An arginine with a phenylalanine right beside it marks this site on a Bacteroidota peptidoglycan-N-acetylglucosamine deacetylase, offering a binder both a positive charge and a nonpolar surface. The structures and binding effects described here are all predicted by computation, and none has been measured.

Target sequence: MYLVKTPKVLKRTYPKYVWDFTSIEKTIYLTFDDGPTPEVTSWVLDELKKYNAKATFFCIGKNVEQHPDLFNHILAQEHAVGNHTYNHLNGWETKSFPYLKDVVKCSKVFQSTLFRPPYGKLTRFQAKAILSDYTIIMWDVLSADFDKNCSPEKCLKNVLQNAKKGSIVVFHDSLKAEKNLKYTLPKVLEHFTKLGFQFKAITN

Starting minibinder, 78 residues: MSAFEKFEALEEMLRIVRRGREAVERAAFDAFSDDDDDDDDDDFDFSNNDEYLEALEIFFALEDILIDLMAEVFRELQ

Modelled complex:
């Protein structure tokens, strides 16, 4: 079970994580988890380019090793990247040693100062260890594009009704999410562009 | 007890304390969600409840102690 909009109480309970950005500027921070994925990630890059939009990709280390040219394409188009573990591990279901070894394994594939835990699940000890080298990026809005029981129209509604100035929004550049993503992303880009928003990558 | 065994024992203690904190958070959430005050603000903010804040502070203090001990043992294992 997941929440589409992150409650303020959750953000206040974990103030060391980045959930959104406070800004007067009309800026949305699109993020894509679980790539790079052949064809899907390329399609996302093409859509973002149409709007001169920049985004942040939280990449699975194993996928980067398998698709280094696609990963380099993300960087060449000036998007940001973040560590998403090497094997997409769940921090609540993994003891701290193997979890942190997996984070380090991912860091040997590519370097970043940004980290997002798969499933948003991290223990406080794991977080303490990761914060020494990373900014932990959570989110304000979850599209739910990965959910086969969520219609494409519902995924669009999740984003349009909840995203605002400074929101970090989660999509997935994965095969599982491809149908909902391909419906939703172009409409999100068009909608907020018409409202005068910019799309920026997350930076430290 | 080996350093690794000490670390695993501390991690289990931390899990138990965290589950206790999560149970308090769930009980507070359920109590506020059963309230008929269903404003359309979509913003439930439990952070202003003094009893909730005091309970959270106690659990986080216990967790901080365990995390600091785990960090000391973790350094020995590196």
């Amino acid at each position: 079970m997941y929440l589409v909009k992150t409650p303020k109480v959750l953000k206040r309970t974990y103030p060391k994580y980045v959930w959104d950005f406070t800004s007067i500027e009309k800026t949305i921070y699109l993020t894509f988890d679980d790539g790079p994925t052949p064809e899907v990630t390329s399609w996302v890059l093409d859509e973002l380019k149409k709007y001169n939009a920049k985004a942040t990709f939280f990449c699975i280390g194993k996928n980067v090793e398998q698709h280094p040219d696609l990963f380099n394409h993300i960087l060449a188009q000036e998007h940001a990247v973040g560590n998403h573990t090497y094997n997409h591990l769940n921090g609540w279901e993994t003891k701290s040693f193997p979890y942190l070894k997996d984070v380090v394994k991912c860091s040997k594939v590519f370097q970043s100062t940004l980290f997002r835990p798969p499933y948003g699940k991290l223990t406080r000890f794991q977080a303490k260890a990761i914060l020494s080298d990373y900014t932990i990026i959570m989110w304000d809005v979850l599209s739910a594009d990965f959910d086969k029981n969520c219609s494409p129209e519902k995924c669009l509604k999740n984003v349009l009704q909840n995203a605002k100035k400074g929101s970090i929004v989660v999509f997935h550049d994965s095969l599982k999410a491809e149908k909902n993503l391909k419906y939703t992303l172009p409409k999100v880009l068009e909608h907020f562009t018409k409202l005068g928003f910019q799309f920026k990558a997350i930076t430290n | 007890m080996s350093a690794f065994e000490k670390f695993e024992a501390l991690e289990e203690m931390l899990r138990i304390v965290r589950r206790g904190r999560e149970a308090v958070e769930r009980a507070a959430f359920d109590a506020f969600s059963d309230d008929d005050d269903d404003d359309d603000d979509d913003d439930f903010d439990f952070s202003n409840n003094d009893e909730y804040l005091e309970a959270l502070e106690i659990f986080f203090a216990l967790e901080d102690i365990l995390i600091d001990l785990m960090a000391e043992v973790f350094r020995e294992l590196q």

The binder's first helix meets target Tyr14, Lys95, Ser96, Phe97 and Phe125. Its second helix runs from target Thr13 past Arg124, Phe125 and Lys128 to Phe97 and Leu100. Each candidate is made from, and compared with, the best design so far, called the baseline.

What happens with E11L in the binder's first helix and D45V in its loop?

Result: The candidate comes out far behind in the prediction, with no reliable placement on the target. Binder Glu11 lies against target Lys95 and hydrogen-bonds to the side chain and backbone of Ser96, bonds a leucine side chain cannot make. Binder Asp45 has no steady contact, so E11L is the likelier cause.

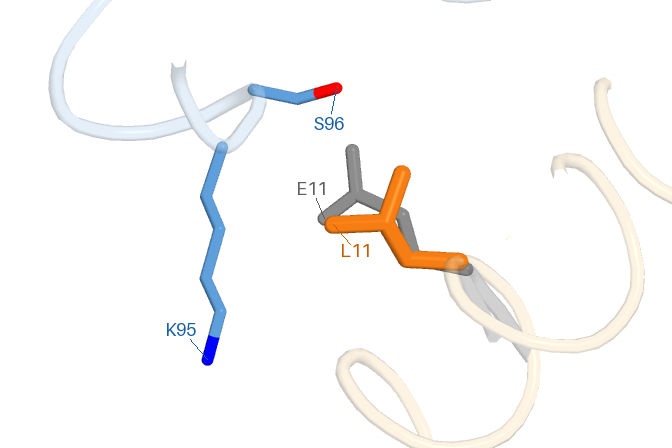
E11L is overlaid on the baseline complex beside target Lys95 and Ser96, with the old side chain gray, the new one orange and target residues blue. Each close-up shows one of several predicted models, with close polar atoms joined by dashes; a bond that most other predictions lack is treated as absent in the text.

How do F7R and E11G, both in the first helix, fare together?

Result: The pair is computed to be strongly unfavorable, and no dependable complex emerges. Binder Phe7 normally rests on target Ser96, Phe97 and Phe125. Arginine would bring charge into that aromatic patch, while glycine removes the side chain that bonds to Ser96. Either could account for the loss.

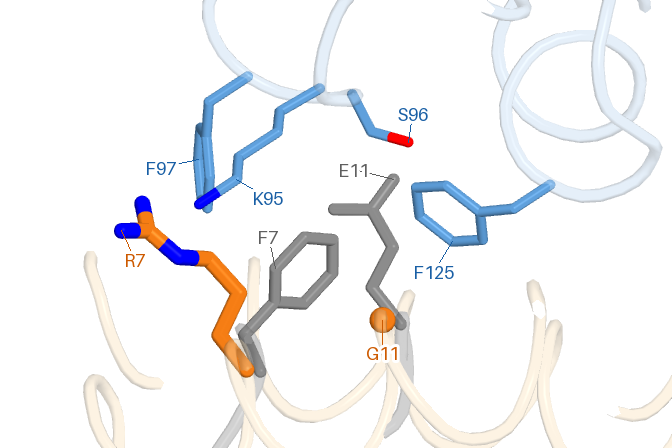
F7R and E11G are overlaid on the baseline complex near target Lys95, Ser96, Phe97 and Phe125.

What follows from V17L in the first helix and S33G in the loop?

Result: The modelled interface improves, and both substitutions enter the baseline. Neither position touches the target steadily, before or after. Elsewhere, binder Glu22 comes to rest on target Trp92. Leucine suits a helix better than valine and may steady this one, but the contacts do not show which substitution matters.

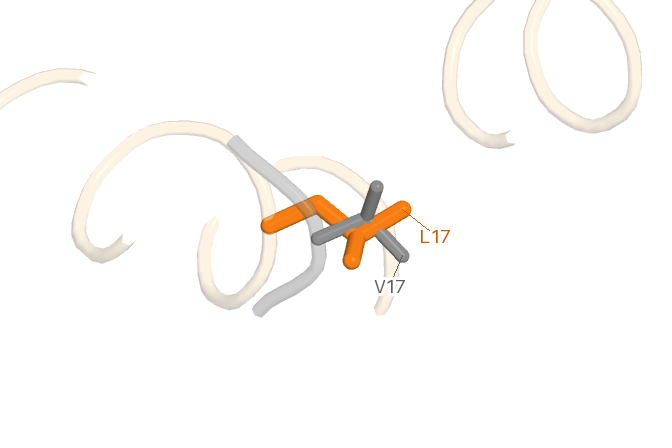
V17L is shown with no target residue near enough to draw.

What do F29V in the first helix and I67E in the second do?

Result: The modelled interface deteriorates sharply. Binder Ile67 nestles against target Arg124, Phe125 and Lys128. Glutamate forms salt bridges with the arginine and lysine but gives up Phe125, and binder Phe74 loses target Leu100. Binder Arg21 also ends up near the like-charged Arg124.

There are gains: binder Val29 reaches target Pro7 and Leu10 where Phe29 only grazed Val9, and binder Glu25 and Asp35 engage target Tyr14 and Lys8, respectively. These apparently cannot offset the disturbed nonpolar core, and the baseline stays.

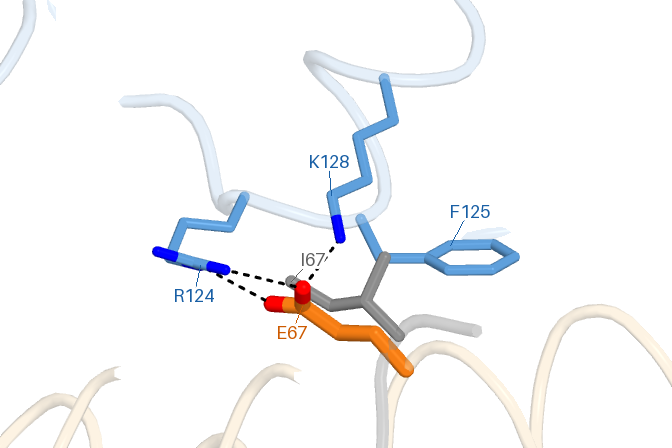
I67E is shown with target Arg124, Phe125 and Lys128.

How does a candidate with E11Q and the loop substitution F46Y compare?

Result: It falls far behind in the prediction and cannot be placed with confidence. Glutamine keeps the length of binder Glu11 but lacks its charge, which probably matters beside target Lys95 and the Ser96 backbone. Tyrosine also adds a hydroxyl to a ring that rests on target Val9, so the blame may be shared.

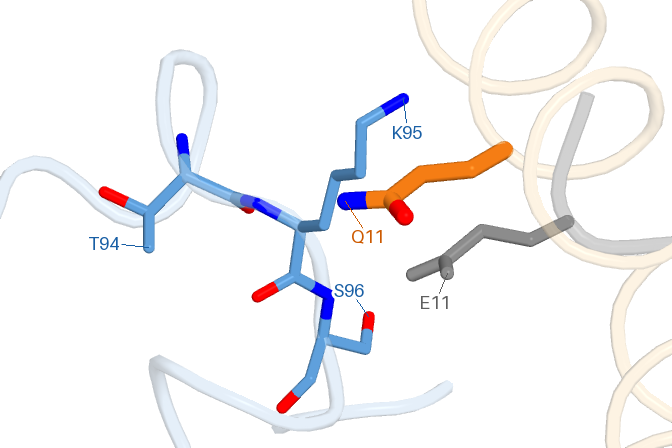
E11Q is shown with target Thr94, Lys95 and Ser96.

What is the effect of E25H alone, in the first helix?

Result: The substitution is computed to be favorable and is carried forward. Binder Glu25 only brushes target Thr13 and Tyr14, and histidine makes no steady contact. Removing a poorly paired charge from a very acidic binder may help, though no new contact explains the gain.

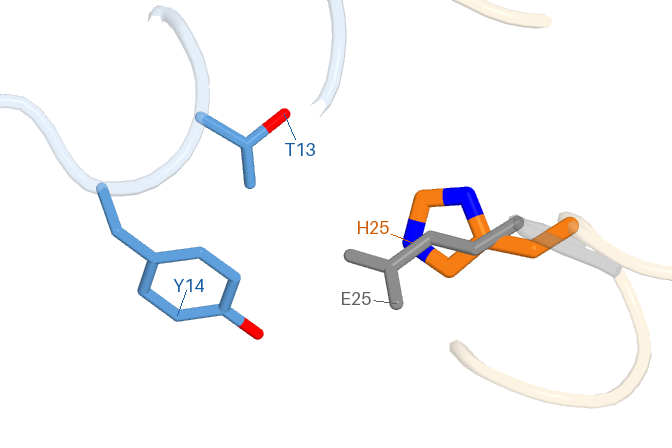
E25H is shown with target Thr13 and Tyr14.

What if F29V is paired with V73L in the second helix?

Result: This candidate comes out ahead in the prediction and becomes the baseline. Neither position holds a contact with the target before or after, so the effect may lie within the binder itself. F29V is evidently tolerable here, which points toward I67E as the trouble in the earlier pairing.

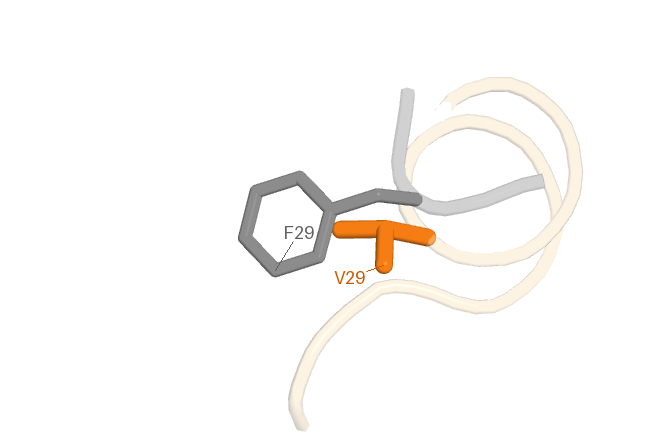
F29V is shown with no target residue within drawing range.

Where do F60L and E63D, both in the second helix, leave the design?

Result: It comes out behind in the prediction, and neither substitution is kept. Binder Leu60 still touches target Thr13 and Arg124 and adds a backbone hydrogen bond to the arginine, while Asp63 keeps the contact and salt bridge with it. Binder Arg15 even gains hydrogen bonds to the backbone of target Trp92 and Thr94. The contacts do not explain the decline, although smaller side chains may fit less snugly around Arg124.

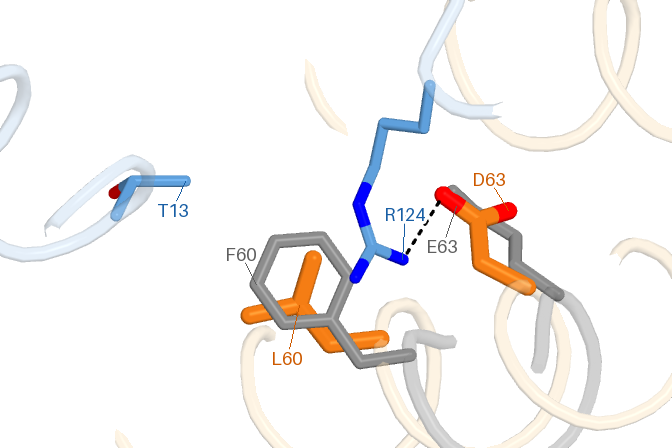
F60L and E63D are shown with target Thr13 and Arg124.

How does the interface respond to M70F in the second helix?

Result: On its own, this substitution is computed to be highly unfavorable. Binder Met70 lies against target Phe125, and with phenylalanine in its place no trustworthy arrangement is found. Both side chains are nonpolar, so shape is the probable issue: methionine can bend into a space that a rigid ring may overfill.

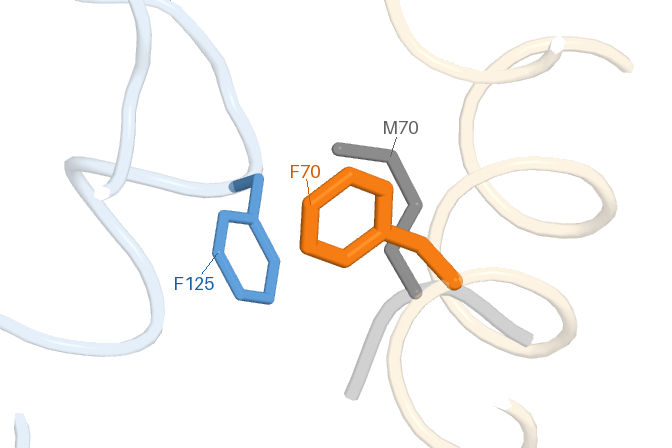
M70F is shown with target Phe125.

What comes of D43P in the loop together with F74W in the second helix?

Result: The prediction is about level, so the baseline stands. Binder Trp74 covers target Phe97, Leu100 and Phe125 just as Phe74 does, and position 43 stays out of steady contact. Binder Arg15 gains a hydrogen bond to the target Trp92 backbone. The patch seems to have room for a larger ring without rewarding it.

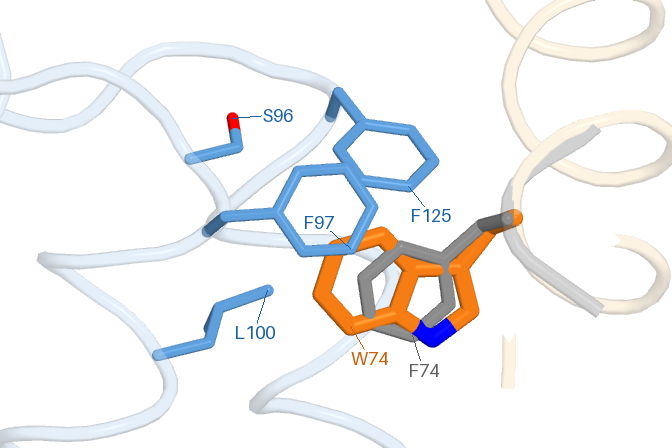
F74W is shown with target Ser96, Phe97, Leu100 and Phe125.

What happens when the second helix takes E63W and I67F?

Result: The modelled interface deteriorates severely, leaving the binder's position uncertain. Tryptophan cannot keep the salt bridge from binder Glu63 to target Arg124, and phenylalanine puts a broad ring where Ile67 fits among target Arg124, Phe125 and Lys128. Lost charge pairing and crowding are both plausible causes.

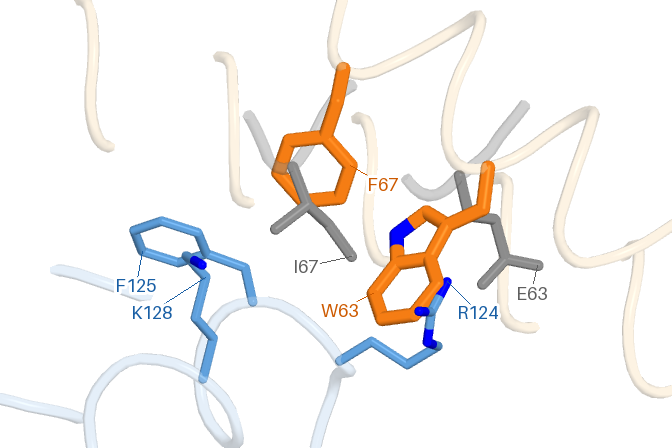
E63W and I67F are overlaid on the baseline complex near target Arg124, Phe125 and Lys128.

How do E11D in the first helix and D64L in the second perform?

Result: Together they are computed to be unfavorable and are dropped. Binder Asp11 keeps the hydrogen bonds to target Ser96 but no longer lies snugly against it or Lys95. Binder Leu64 barely reaches target Arg124, where Asp64 forms a salt bridge. Binder Leu14 gains target Phe125, but Glu8 and Phe46 lose their packing against target Lys95 and Val9, respectively. The decline is milder than in the other Glu11 candidates, perhaps because the carboxylate survives.

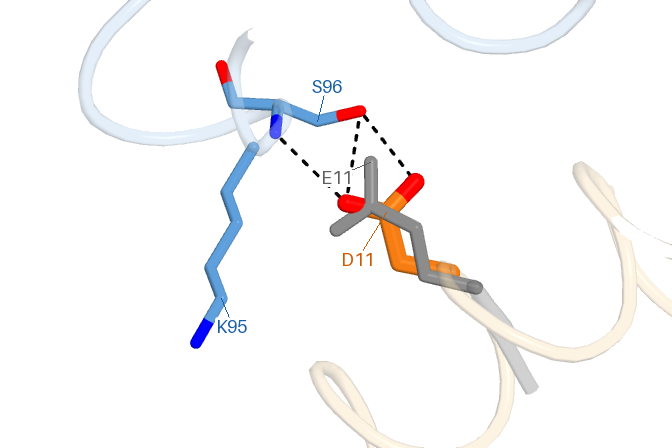
E11D is shown with target Lys95 and Ser96.

What about the neighboring substitutions L14Y and R15K in the first helix?

Result: The prediction puts this candidate far behind. Binder Leu14 only skims target Phe125, whereas tyrosine reaches target Thr123 and hydrogen-bonds to the Arg124 backbone. Position 15 has no steady contact with either side chain. Meanwhile, binder Glu8 and Glu63 lose their packing against target Lys95 and Arg124, respectively, suggesting that the bulky tyrosine makes its contacts at the expense of the wider fit.

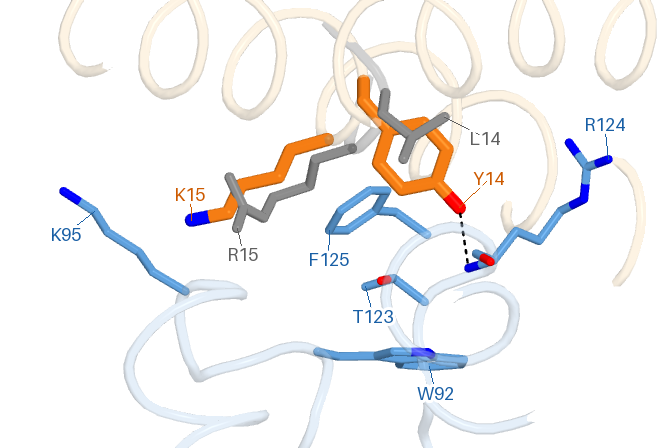
L14Y and R15K are shown with target Trp92, Lys95, Thr123, Arg124 and Phe125.

What does F74Y do by itself?

Result: The modelled interface is essentially unchanged, and the baseline keeps phenylalanine. Binder Tyr74 sits on the same target residues, Phe97, Leu100 and Phe125, and binder Arg15 picks up a hydrogen bond to the target Thr94 backbone. The ring appears to do the work, with little added by the hydroxyl.

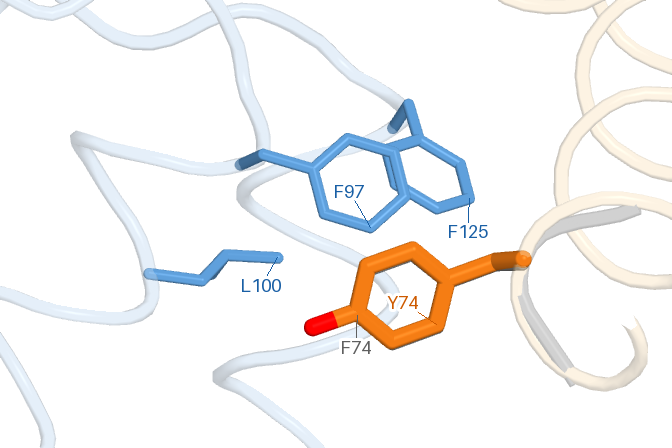
F74Y is shown with target Phe97, Leu100 and Phe125.

How do E54A and E57G, early in the second helix, affect the design?

Result: The pair is computed to be roughly neutral and is not adopted. Neither binder position has a steady target contact before or after, which fits the lack of effect.

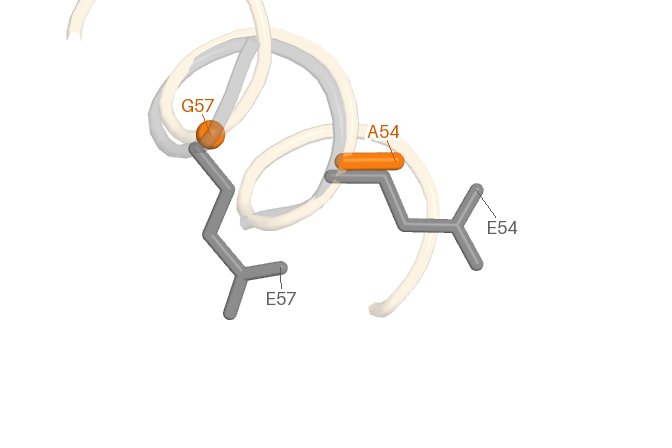
E54A and E57G are shown with no target residue close enough to include.

The best design overall carries V17L, E25H, F29V, S33G and V73L. It comes out far ahead of the start in the prediction, with a confidently modelled interface, although none of these substituted residues makes a steady target contact.

Final sequence: MSAFEKFEALEEMLRILRRGREAVHRAAVDAFGDDDDDDDDDDFDFSNNDEYLEALEIFFALEDILIDLMAELFRELQ

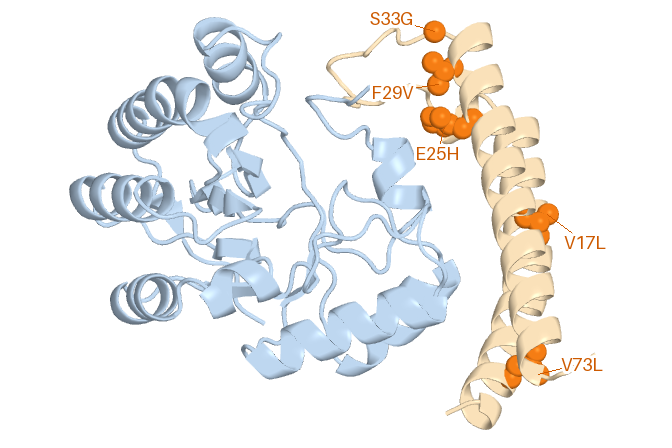
The final complex is shown with the target pale blue, the binder pale orange and the side chains that differ from the start as orange spheres.

Against this target, the predictions favor a nonpolar core edged with acidic side chains. Binder Phe4, Phe7, Ile67, Met70, Phe74 and Leu77 cover the target patch of Phe97, Leu100 and Phe125. Position 70 prefers flexible methionine to phenylalanine, position 67 appears to suit a compact aliphatic side chain, and position 74 accepts phenylalanine, tyrosine or tryptophan. At the edges, the favored arrangement has binder Glu11 bonded to target Ser96, Glu8 paired with target Lys95, and Glu63 and Asp64 paired with target Arg124, with binder Phe60 alongside. Farther out, binder Arg18 and Glu22 rest on target Trp92, Arg21 bonds to target Tyr14, and Phe46 and Tyr52 cover target Val9.

The predictions argue against replacing binder Glu11, putting charge at positions 7 or 67, or adding rings at 14, 63, 67 or 70, though only M70F among these is tested alone. New salt bridges and hydrogen bonds do not guarantee a better candidate. The computed gains here come from keeping the central contacts and adjusting the residues around them.